Scientist: This nanobody covers a patch of flavodoxin made mostly of loops, with acidic side chains scattered around a tryptophan.

The target is: MSKVAIVYWSGTGNTEAMADLFEEGVTNAGGEASLIQCSNFSSSDVSDYDAFAFGCPAMGDEELEDTEFEPMYDEVEPALDGKKVVLFGSYDWNNGEWMEYWEQRAEEAGVNVVGTVIAKDYPDDEAAEQCKQAAASLV

The starting binder is: QLQLVESGGGLVQAGGSLRLSCTASGSTYKMGWFRQGPGKEREFVAYIITSSGRTYYADSVKGRFTISRDNAKNTLYLQMNSLKSEDTAVYYCAARVSKYSYEDVWGKGTRVTVSS

The predicted pose of the binder on its target:
């Protein structure tokens, strides 16, 4: 059974709703999902899982959330070399540029980014289906 | 509390230009422009981070619109060039007062009509 870590930060609950959809998608695909807030995840945890979904909203400056998520992610990213990863998050004022920058840095670090999912504000039905499909790809 | 006042809208022919202004009554983290065309939902146009001046644009306006800010006047601008009929909309100024604020402040809007 594939063990999938879903590691996220959420301010308004939109990215948390996406994380819940990822958990559902992993479970429906026959995997074991762990839903983890980023403050409870570190590089030492990476070896416990087969695949990962990382979630962080666009903070309005096209960067990762910088008080909790980015410090965790900066530590963890080097340990993700060769691991299957999906990146996800919500946005409100932009076109998803933070996800393009995030995907680029992850790929440069050797992370096997197998998908990205973005949702404007609260995830609609199309975004919800994309979350579940991307989650299934991690199983 | 924070108030945003737009101006500069009007009627312009396709290919023409307009500059919108928005004056804020207080401090902001970021300011931007949104627009709502007839029968459409409000959509993002451009925004600027107050402290750094970094800018972001919707794909549909890249290369034609320029967002800028005069910090001394606390005023946001949108220079709109090469206007198209699909740019016809009510344009709204928006602001977020801090990075972790969850509510945006909106102006009342200024109408832009692009005629063929």
């Amino acid at each position: 059974m594939s063990k999938v870590a879903i590691v996220y930060w959420s301010g308004t609950g939109n990215t948390e709703a996406m994380a819940d959809l990822f958990e559902e998608g992993v479970t429906n695909a026959g995997g074991e999902a762990s839903l983890i807030q980023c403050s409870n995840f570190s590089s030492s945890d990476v070896s416990d899982y087969d695949a990962f979904a990382f979630g962080c909203p666009a903070m309005g400056d096209e960067e990762l959330e910088d008080t909790e998520f980015e410090p965790m992610y900066d530590e963890v990213e080097p340990a993700l070399d060769g691991k299957k990863v999906v990146l996800f998050g919500s946005y409100d004022w932009n076109n998803g540029e933070w996800m393009e920058y995030w995907e680029q840095r992850a790929e440069e670090a050797g992370v096997n980014v197998v998908g990205t999912v973005i949702a404007k504000d609260y995830p609609d039905d199309e975004a919800a289906e994309q979350c579940k499909q991307a989650a299934a790809s991690l199983v | 509390q924070l108030q945003l006042v737009e101006s500069g809208g009007g009627l312009v022919q396709a290919g023409g230009s307009l500059r919108l202004s928005c004056t804020a009554s207080g401090s902001t983290y970021k300011m931007g422009w949104f627009r709502q065309g007839p029968g459409k939902e409000r959509e993002f146009v451009a925004y600027i981070i107050t402290s750094s001046g970094r800018t972001y644009y919707a794909d549909s306006v890249k290369g034609r619109f320029t967002i800028s800010r005069d910090n001394a006047k606390n005023t946001l601008y949108l220079q709109m060039n090469s206007l198209k009929s699909e740019d016809t909309a009510v344009y709204y100024c928006a602001a977020r007062v801090s990075k972790y604020s969850y509510e945006d402040v909106w102006g009342k809007g200024t109408r832009v009509t692009v005629s063929s």

Colleague: Target W93 lies against binder K30, F34, F44, Y47, A94 and D104, while binder residues in and around CDR2 meet the target's G60 to E63 loop. Numbering is sequential, with no antibody scheme. All structures and outcomes here are computed rather than measured. Each variant is compared with the parent, the best design so far, which stays unless beaten.

Scientist: What about M to L at position 31, Y to R at 47, R to T at 54 and K to R at 99?

Colleague: Predicted binding is weaker. Binder position 47 loses hydrogen bonds to target G60 and E62, and position 54 loses its salt bridge to target E63. Either loss could contribute.

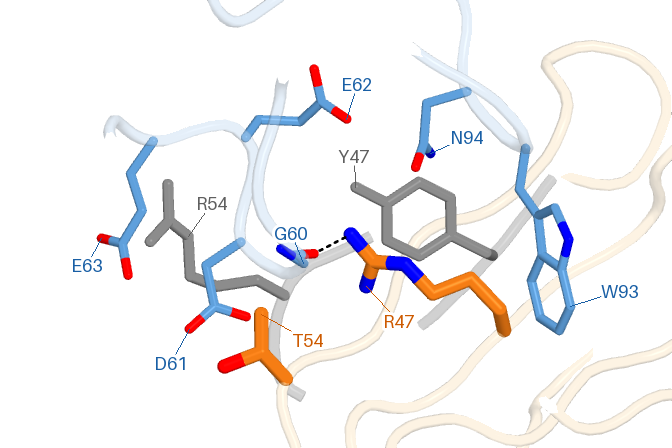
Y to R at 47 and R to T at 54, with old side chains gray, new ones orange, and target residues, including E62, E63 and W93, blue. Dashes in these pictures mark polar contacts in a single prediction; only those that persist from model to model count as bonds in the text.

Scientist: And A to W at position 94?

Colleague: The predicted effect is strongly negative, with no reliable placement of the binder. The alanine, at the base of CDR3, sits against target W93, probably leaving no room for another large ring.

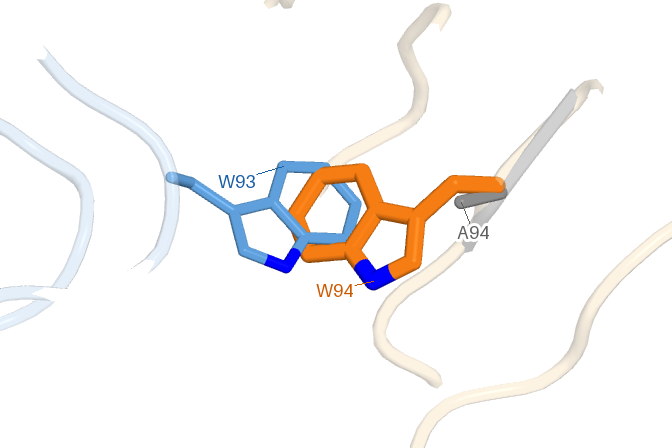
A to W at 94, overlaid on the parent's pose beside target W93.

Scientist: R to H at position 54?

Colleague: This is predicted to strengthen binding, and it becomes the parent. In CDR2, a salt bridge to target E63 gives way to packing and a hydrogen bond with target D61, whose backbone also bonds to binder Y47. The shorter side chain may seat this loop better.

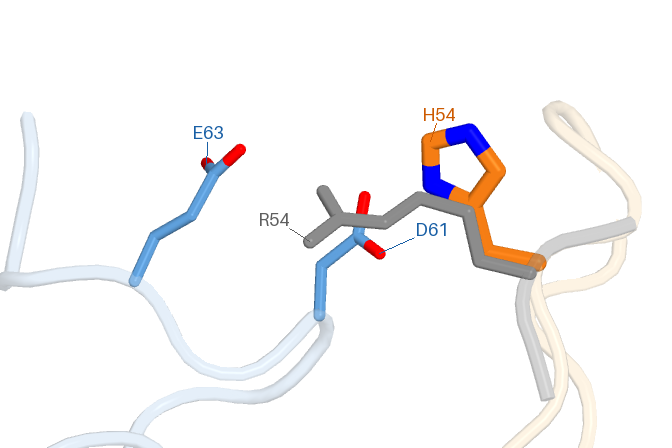
R to H at 54, with target D61 and E63.

Scientist: How about Y to R at position 56, K to E at 99, Y to N at 100 and Y to S at 102?

Colleague: The modelled interaction gets weaker, and the binder shifts. Its position 56 loses hydrogen bonds to target D61, position 99 loses its salt bridge to target D66, and position 100 leaves target W9 and M59. The individual costs cannot be separated.

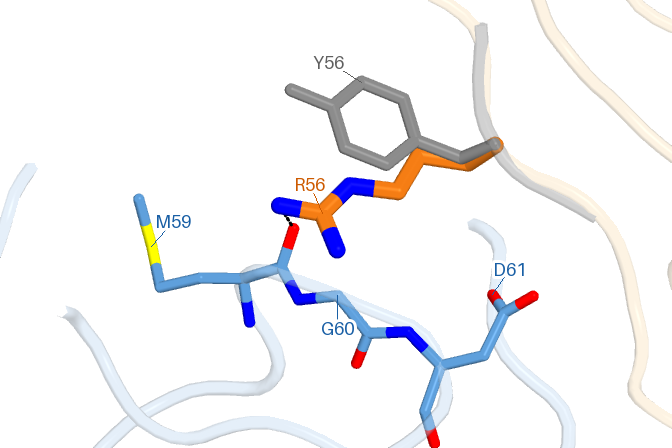
Y to R at 56 near target M59, G60 and D61, with the parent overlaid on the new pose.

Scientist: S to R at position 52?

Colleague: Predicted binding is essentially unchanged, so serine stays. Arginine adds salt bridges to target D61 and E63, but binder D59 approaches the like-charged target E97, possibly offsetting them.

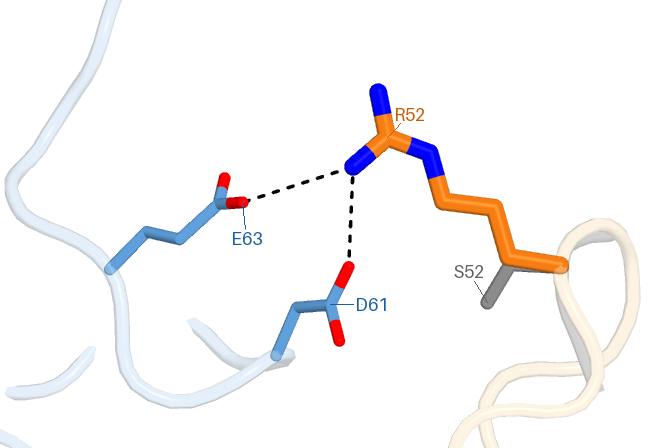
S to R at 52, with target D61 and E63.

Scientist: What follows from M to D at position 31, G to V at 32, R to Y at 96 and Y to E at 102?

Colleague: Much weaker predicted binding, without a dependable complex. The edits remove binder R96's salt bridge to target D92 and add negative charges, which this acidic surface plausibly repels.

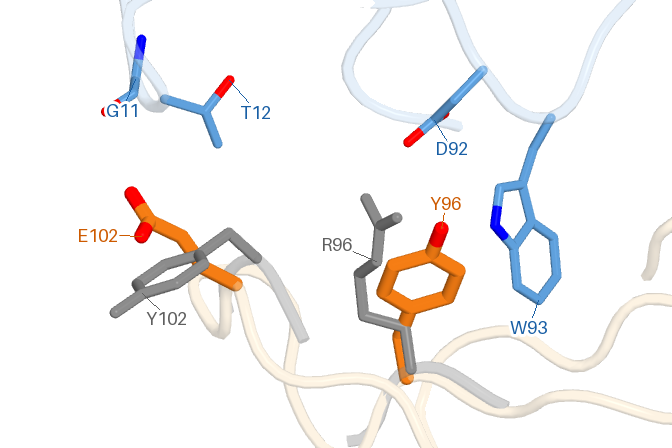
Y to E at 102 and R to Y at 96, overlaid on the parent's pose near target T12 and D92.

Scientist: Y to W at position 47?

Colleague: That is predicted to diminish binding. At this framework position, tryptophan still touches target W93 but loses the hydrogen bonds to target D61 and E62. Tyrosine seems suited to both jobs, offering a ring for packing and a hydroxyl for the loop.

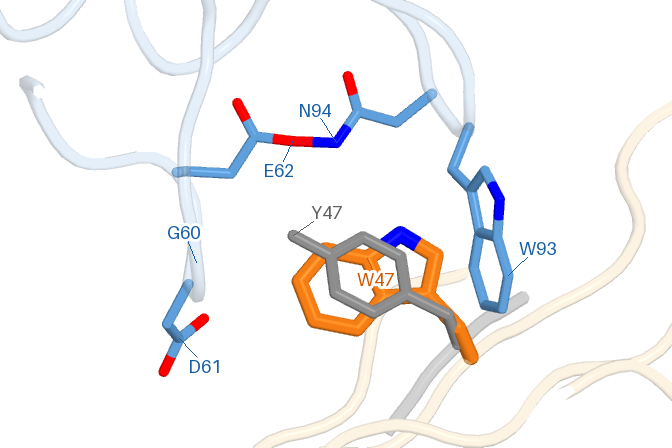
Y to W at 47, with target D61, E62 and W93.

Scientist: And G to I at position 32, Y to F at 47, I to L at 49 and Y to R at 102?

Colleague: Predicted binding is far weaker, and the binder's placement becomes uncertain. Phenylalanine lacks the hydroxyl, and isoleucine at 32 may crowd target W93, though neither edit is isolated.

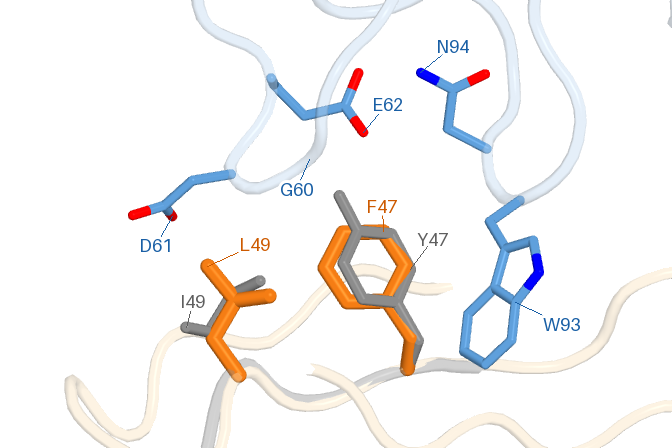
Y to F at 47 and I to L at 49, overlaid on the parent's pose near target D61, E62 and W93.

Scientist: K to I at position 30?

Colleague: This is predicted to weaken binding greatly, leaving no trustworthy arrangement. The CDR1 lysine lies against target W93. Its flexible chain and positive tip probably suit that ring and neighbouring target D92 better than a branched hydrocarbon does.

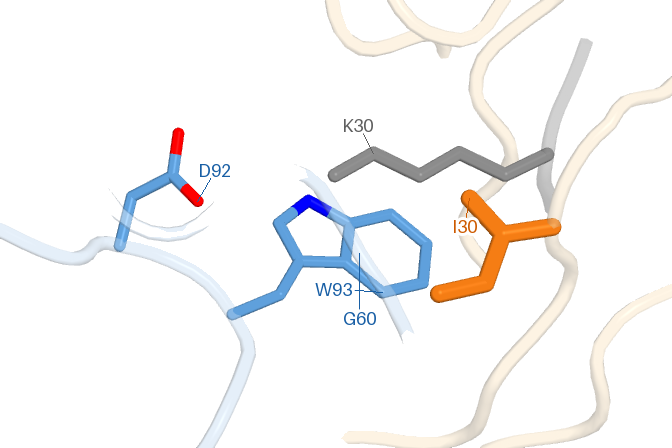
K to I at 30, with target G60, D92 and W93.

Scientist: S to K at position 51?

Colleague: The predicted effect is positive, and the edit carries forward. Neither residue contacts the target consistently, so direct contacts do not explain it. Binder Y47 does gain packing and a backbone hydrogen bond with target E62, and general charge attraction may help.

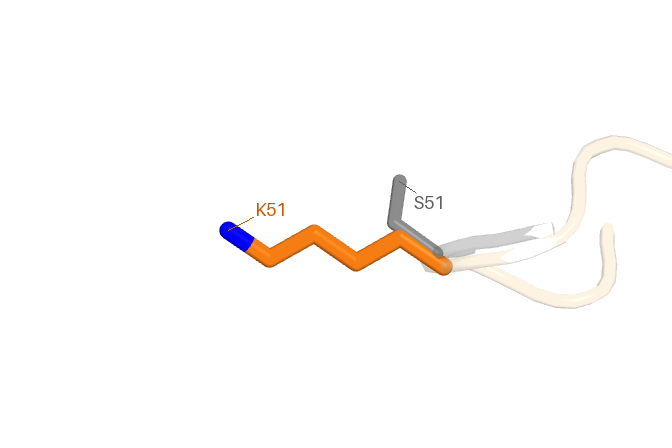
S to K at 51, with no target residue close enough to draw.

Scientist: What about Y to R at position 47, I to H at 49, Y to N at 56 and D to F at 104?

Colleague: The modelled interaction gets far weaker, with no convincing docking. The parent's Y47, I49 and Y56 all hold the target loop around D61, so replacing them together may release it.

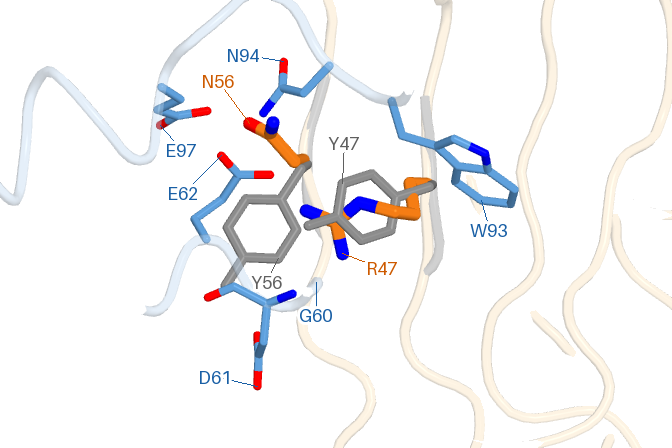
Y to R at 47 and Y to N at 56, overlaid on the parent's pose near target D61, E62 and W93.

Scientist: Y to F at position 29, H to R at 54, S to Y at 101 and Y to S at 102?

Colleague: Together they are predicted to diminish binding sharply. Binder position 29 still touches target G60, but position 54 lets go of target D61, and binder Y47 trades backbone bonds with target D61 and E62 for one with G60. Losing the histidine plausibly contributes.

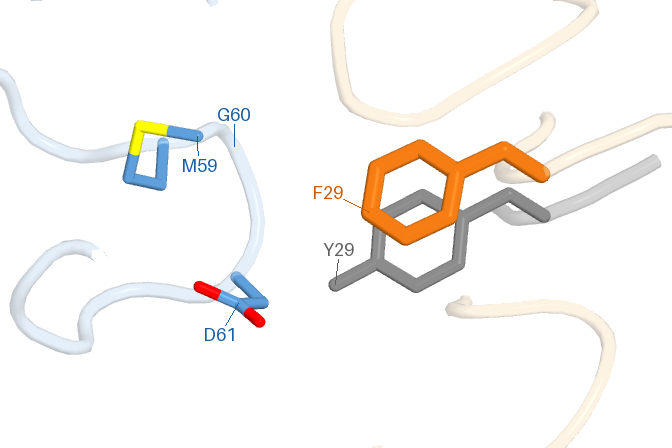
Y to F at 29, with target M59, G60 and D61.

Scientist: K to R at position 99, alone?

Colleague: Predicted binding is much weaker. Both CDR3 side chains touch target M59 and pair with target D66, so local contacts offer no explanation. Binder Y47 loses its backbone bonds to target D61 and E62, suggesting that even a conservative edit can disturb distant contacts.

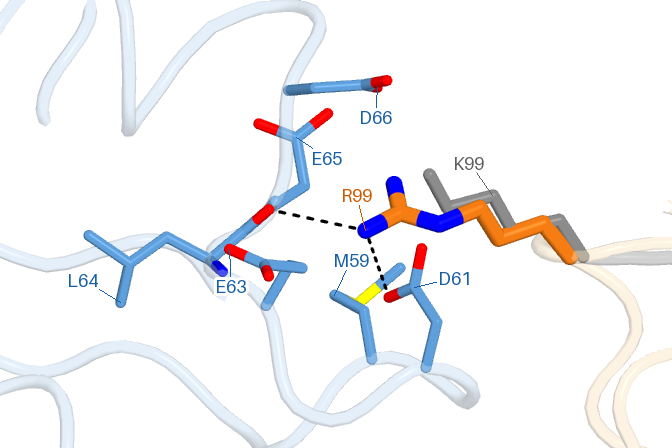
K to R at 99, with target M59, E65 and D66.

Scientist: How about T to V at position 50, S to N at 52, H to R at 54 and D to T at 104?

Colleague: The predicted effect is negative. Binder N52 and R54 both engage target D61, but position 104 loses its hydrogen bond to target W93, and binder Y47 again switches backbone partners. The new polar contacts apparently do not compensate.

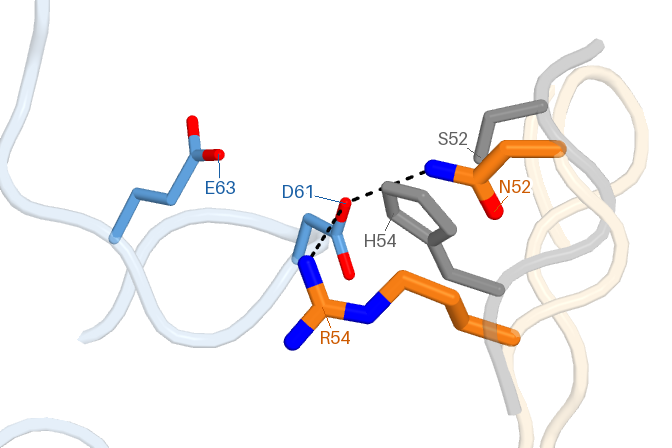
H to R at 54 and S to N at 52, with target D61 and E63.

Scientist: I to G at position 49?

Colleague: The modelled interaction gets much weaker. Isoleucine rests against target G60 and D61, whereas glycine hardly reaches the loop. Binder Y47, H54 and Y56 each lose a hydrogen bond to target D61, so isoleucine seems to support that network in this parent.

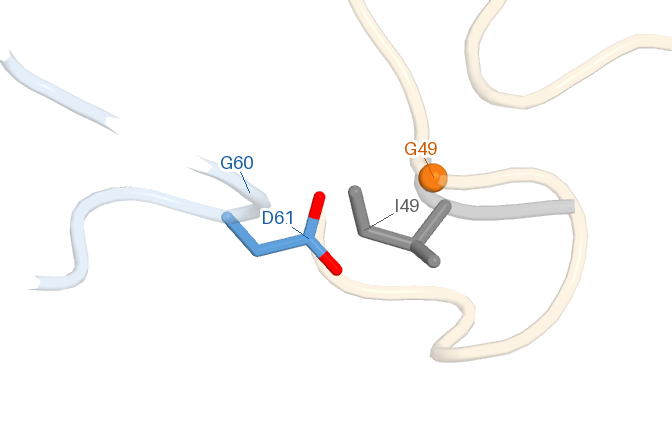
I to G at 49, with target G60 and D61.

Scientist: And I to G at position 49 with S to K at 52, Y to V at 102 and D to I at 104?

Colleague: This combination is predicted to boost binding and becomes the parent. Binder K52 forms a salt bridge with target E63 and bonds through its backbone to target D61, while binder V102 meets target T12. Binder I104 stays against target W93 and removes a negative charge near target D92, which now pairs with binder K30. Glycine's cost appears to depend on its neighbours, though no single edit can take the credit.

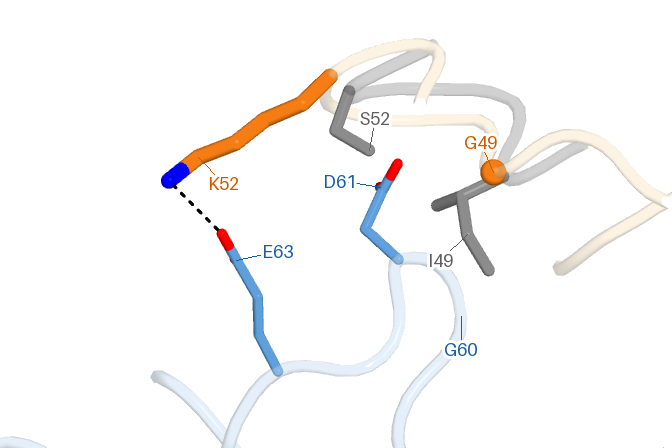
S to K at 52 and I to G at 49 near target G60, D61 and E63, with the parent overlaid on the new pose.

Scientist: Y to Q at position 29?

Colleague: That is predicted to weaken binding severely. The tyrosine lies against target M59 and G60 and hydrogen-bonds to the G60 backbone. Glutamine makes no lasting contact, probably because it lacks the broad ring.

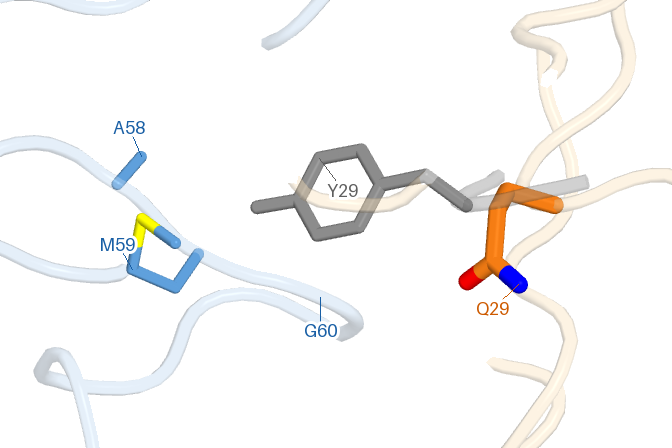
Y to Q at 29, with target A58, M59 and G60.

Scientist: A to M at position 94?

Colleague: Predicted binding is far weaker, and no credible complex emerges. Flexible methionine fares like tryptophan, supporting the inference that space beside target W93 is tight.

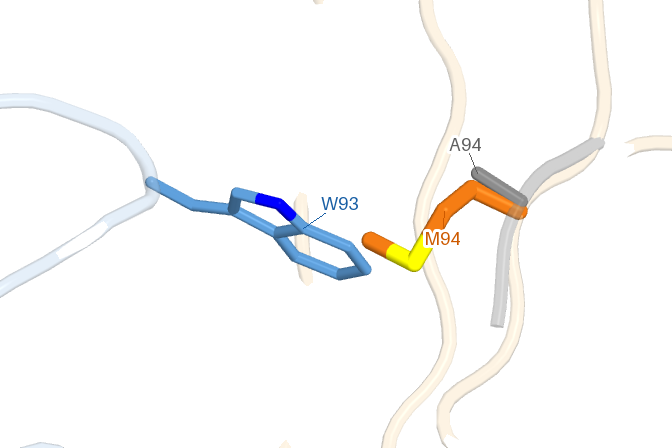
A to M at 94, overlaid on the parent's pose beside target W93.

Scientist: Which design comes out best?

Colleague: The one carrying G49, K51, K52, H54, V102 and I104. Its predicted binding is far stronger than the starting binder's, with a confidently modelled interface.

Its sequence is: QLQLVESGGGLVQAGGSLRLSCTASGSTYKMGWFRQGPGKEREFVAYIGTKKGHTYYADSVKGRFTISRDNAKNTLYLQMNSLKSEDTAVYYCAARVSKYSVEIVWGKGTRVTVSS

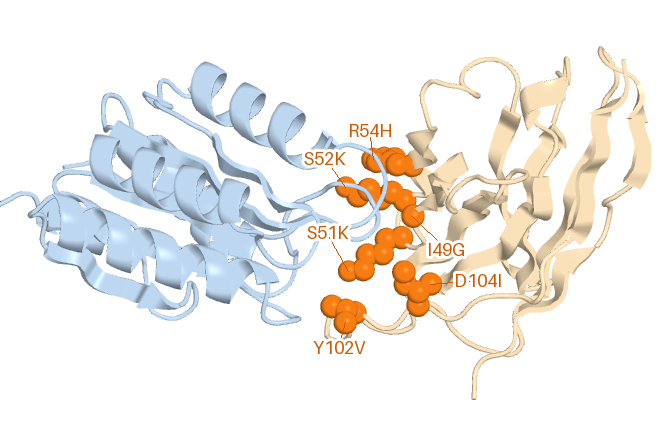
The final complex, with the target pale blue, the binder pale orange and side chains that differ from the start as orange spheres.

Scientist: So what does this target want from a binder?

Colleague: The predictions favor a snug pocket for target W93, built from binder F34, F44, Y47 and I104, a small alanine at 94 and a lysine at 30. Along the target's M59 to E63 loop, they favor tyrosines at binder positions 29 and 47, probably also 56, and histidine at 54, all combining packing with hydrogen bonds.

They also favor well-placed positive charge: binder K30 and R96 pair with target D92, and binder K51, K52 and K99 with target D66, E63 and E65, respectively. Charge alone seems insufficient, since arginine brings no predicted gain at 52 and trails histidine at 54 and lysine at 99. The predictions argue against bulk at 94, replacing binder K30 or Y47, glycine at 49 on its own and, more tentatively, adding acidic side chains.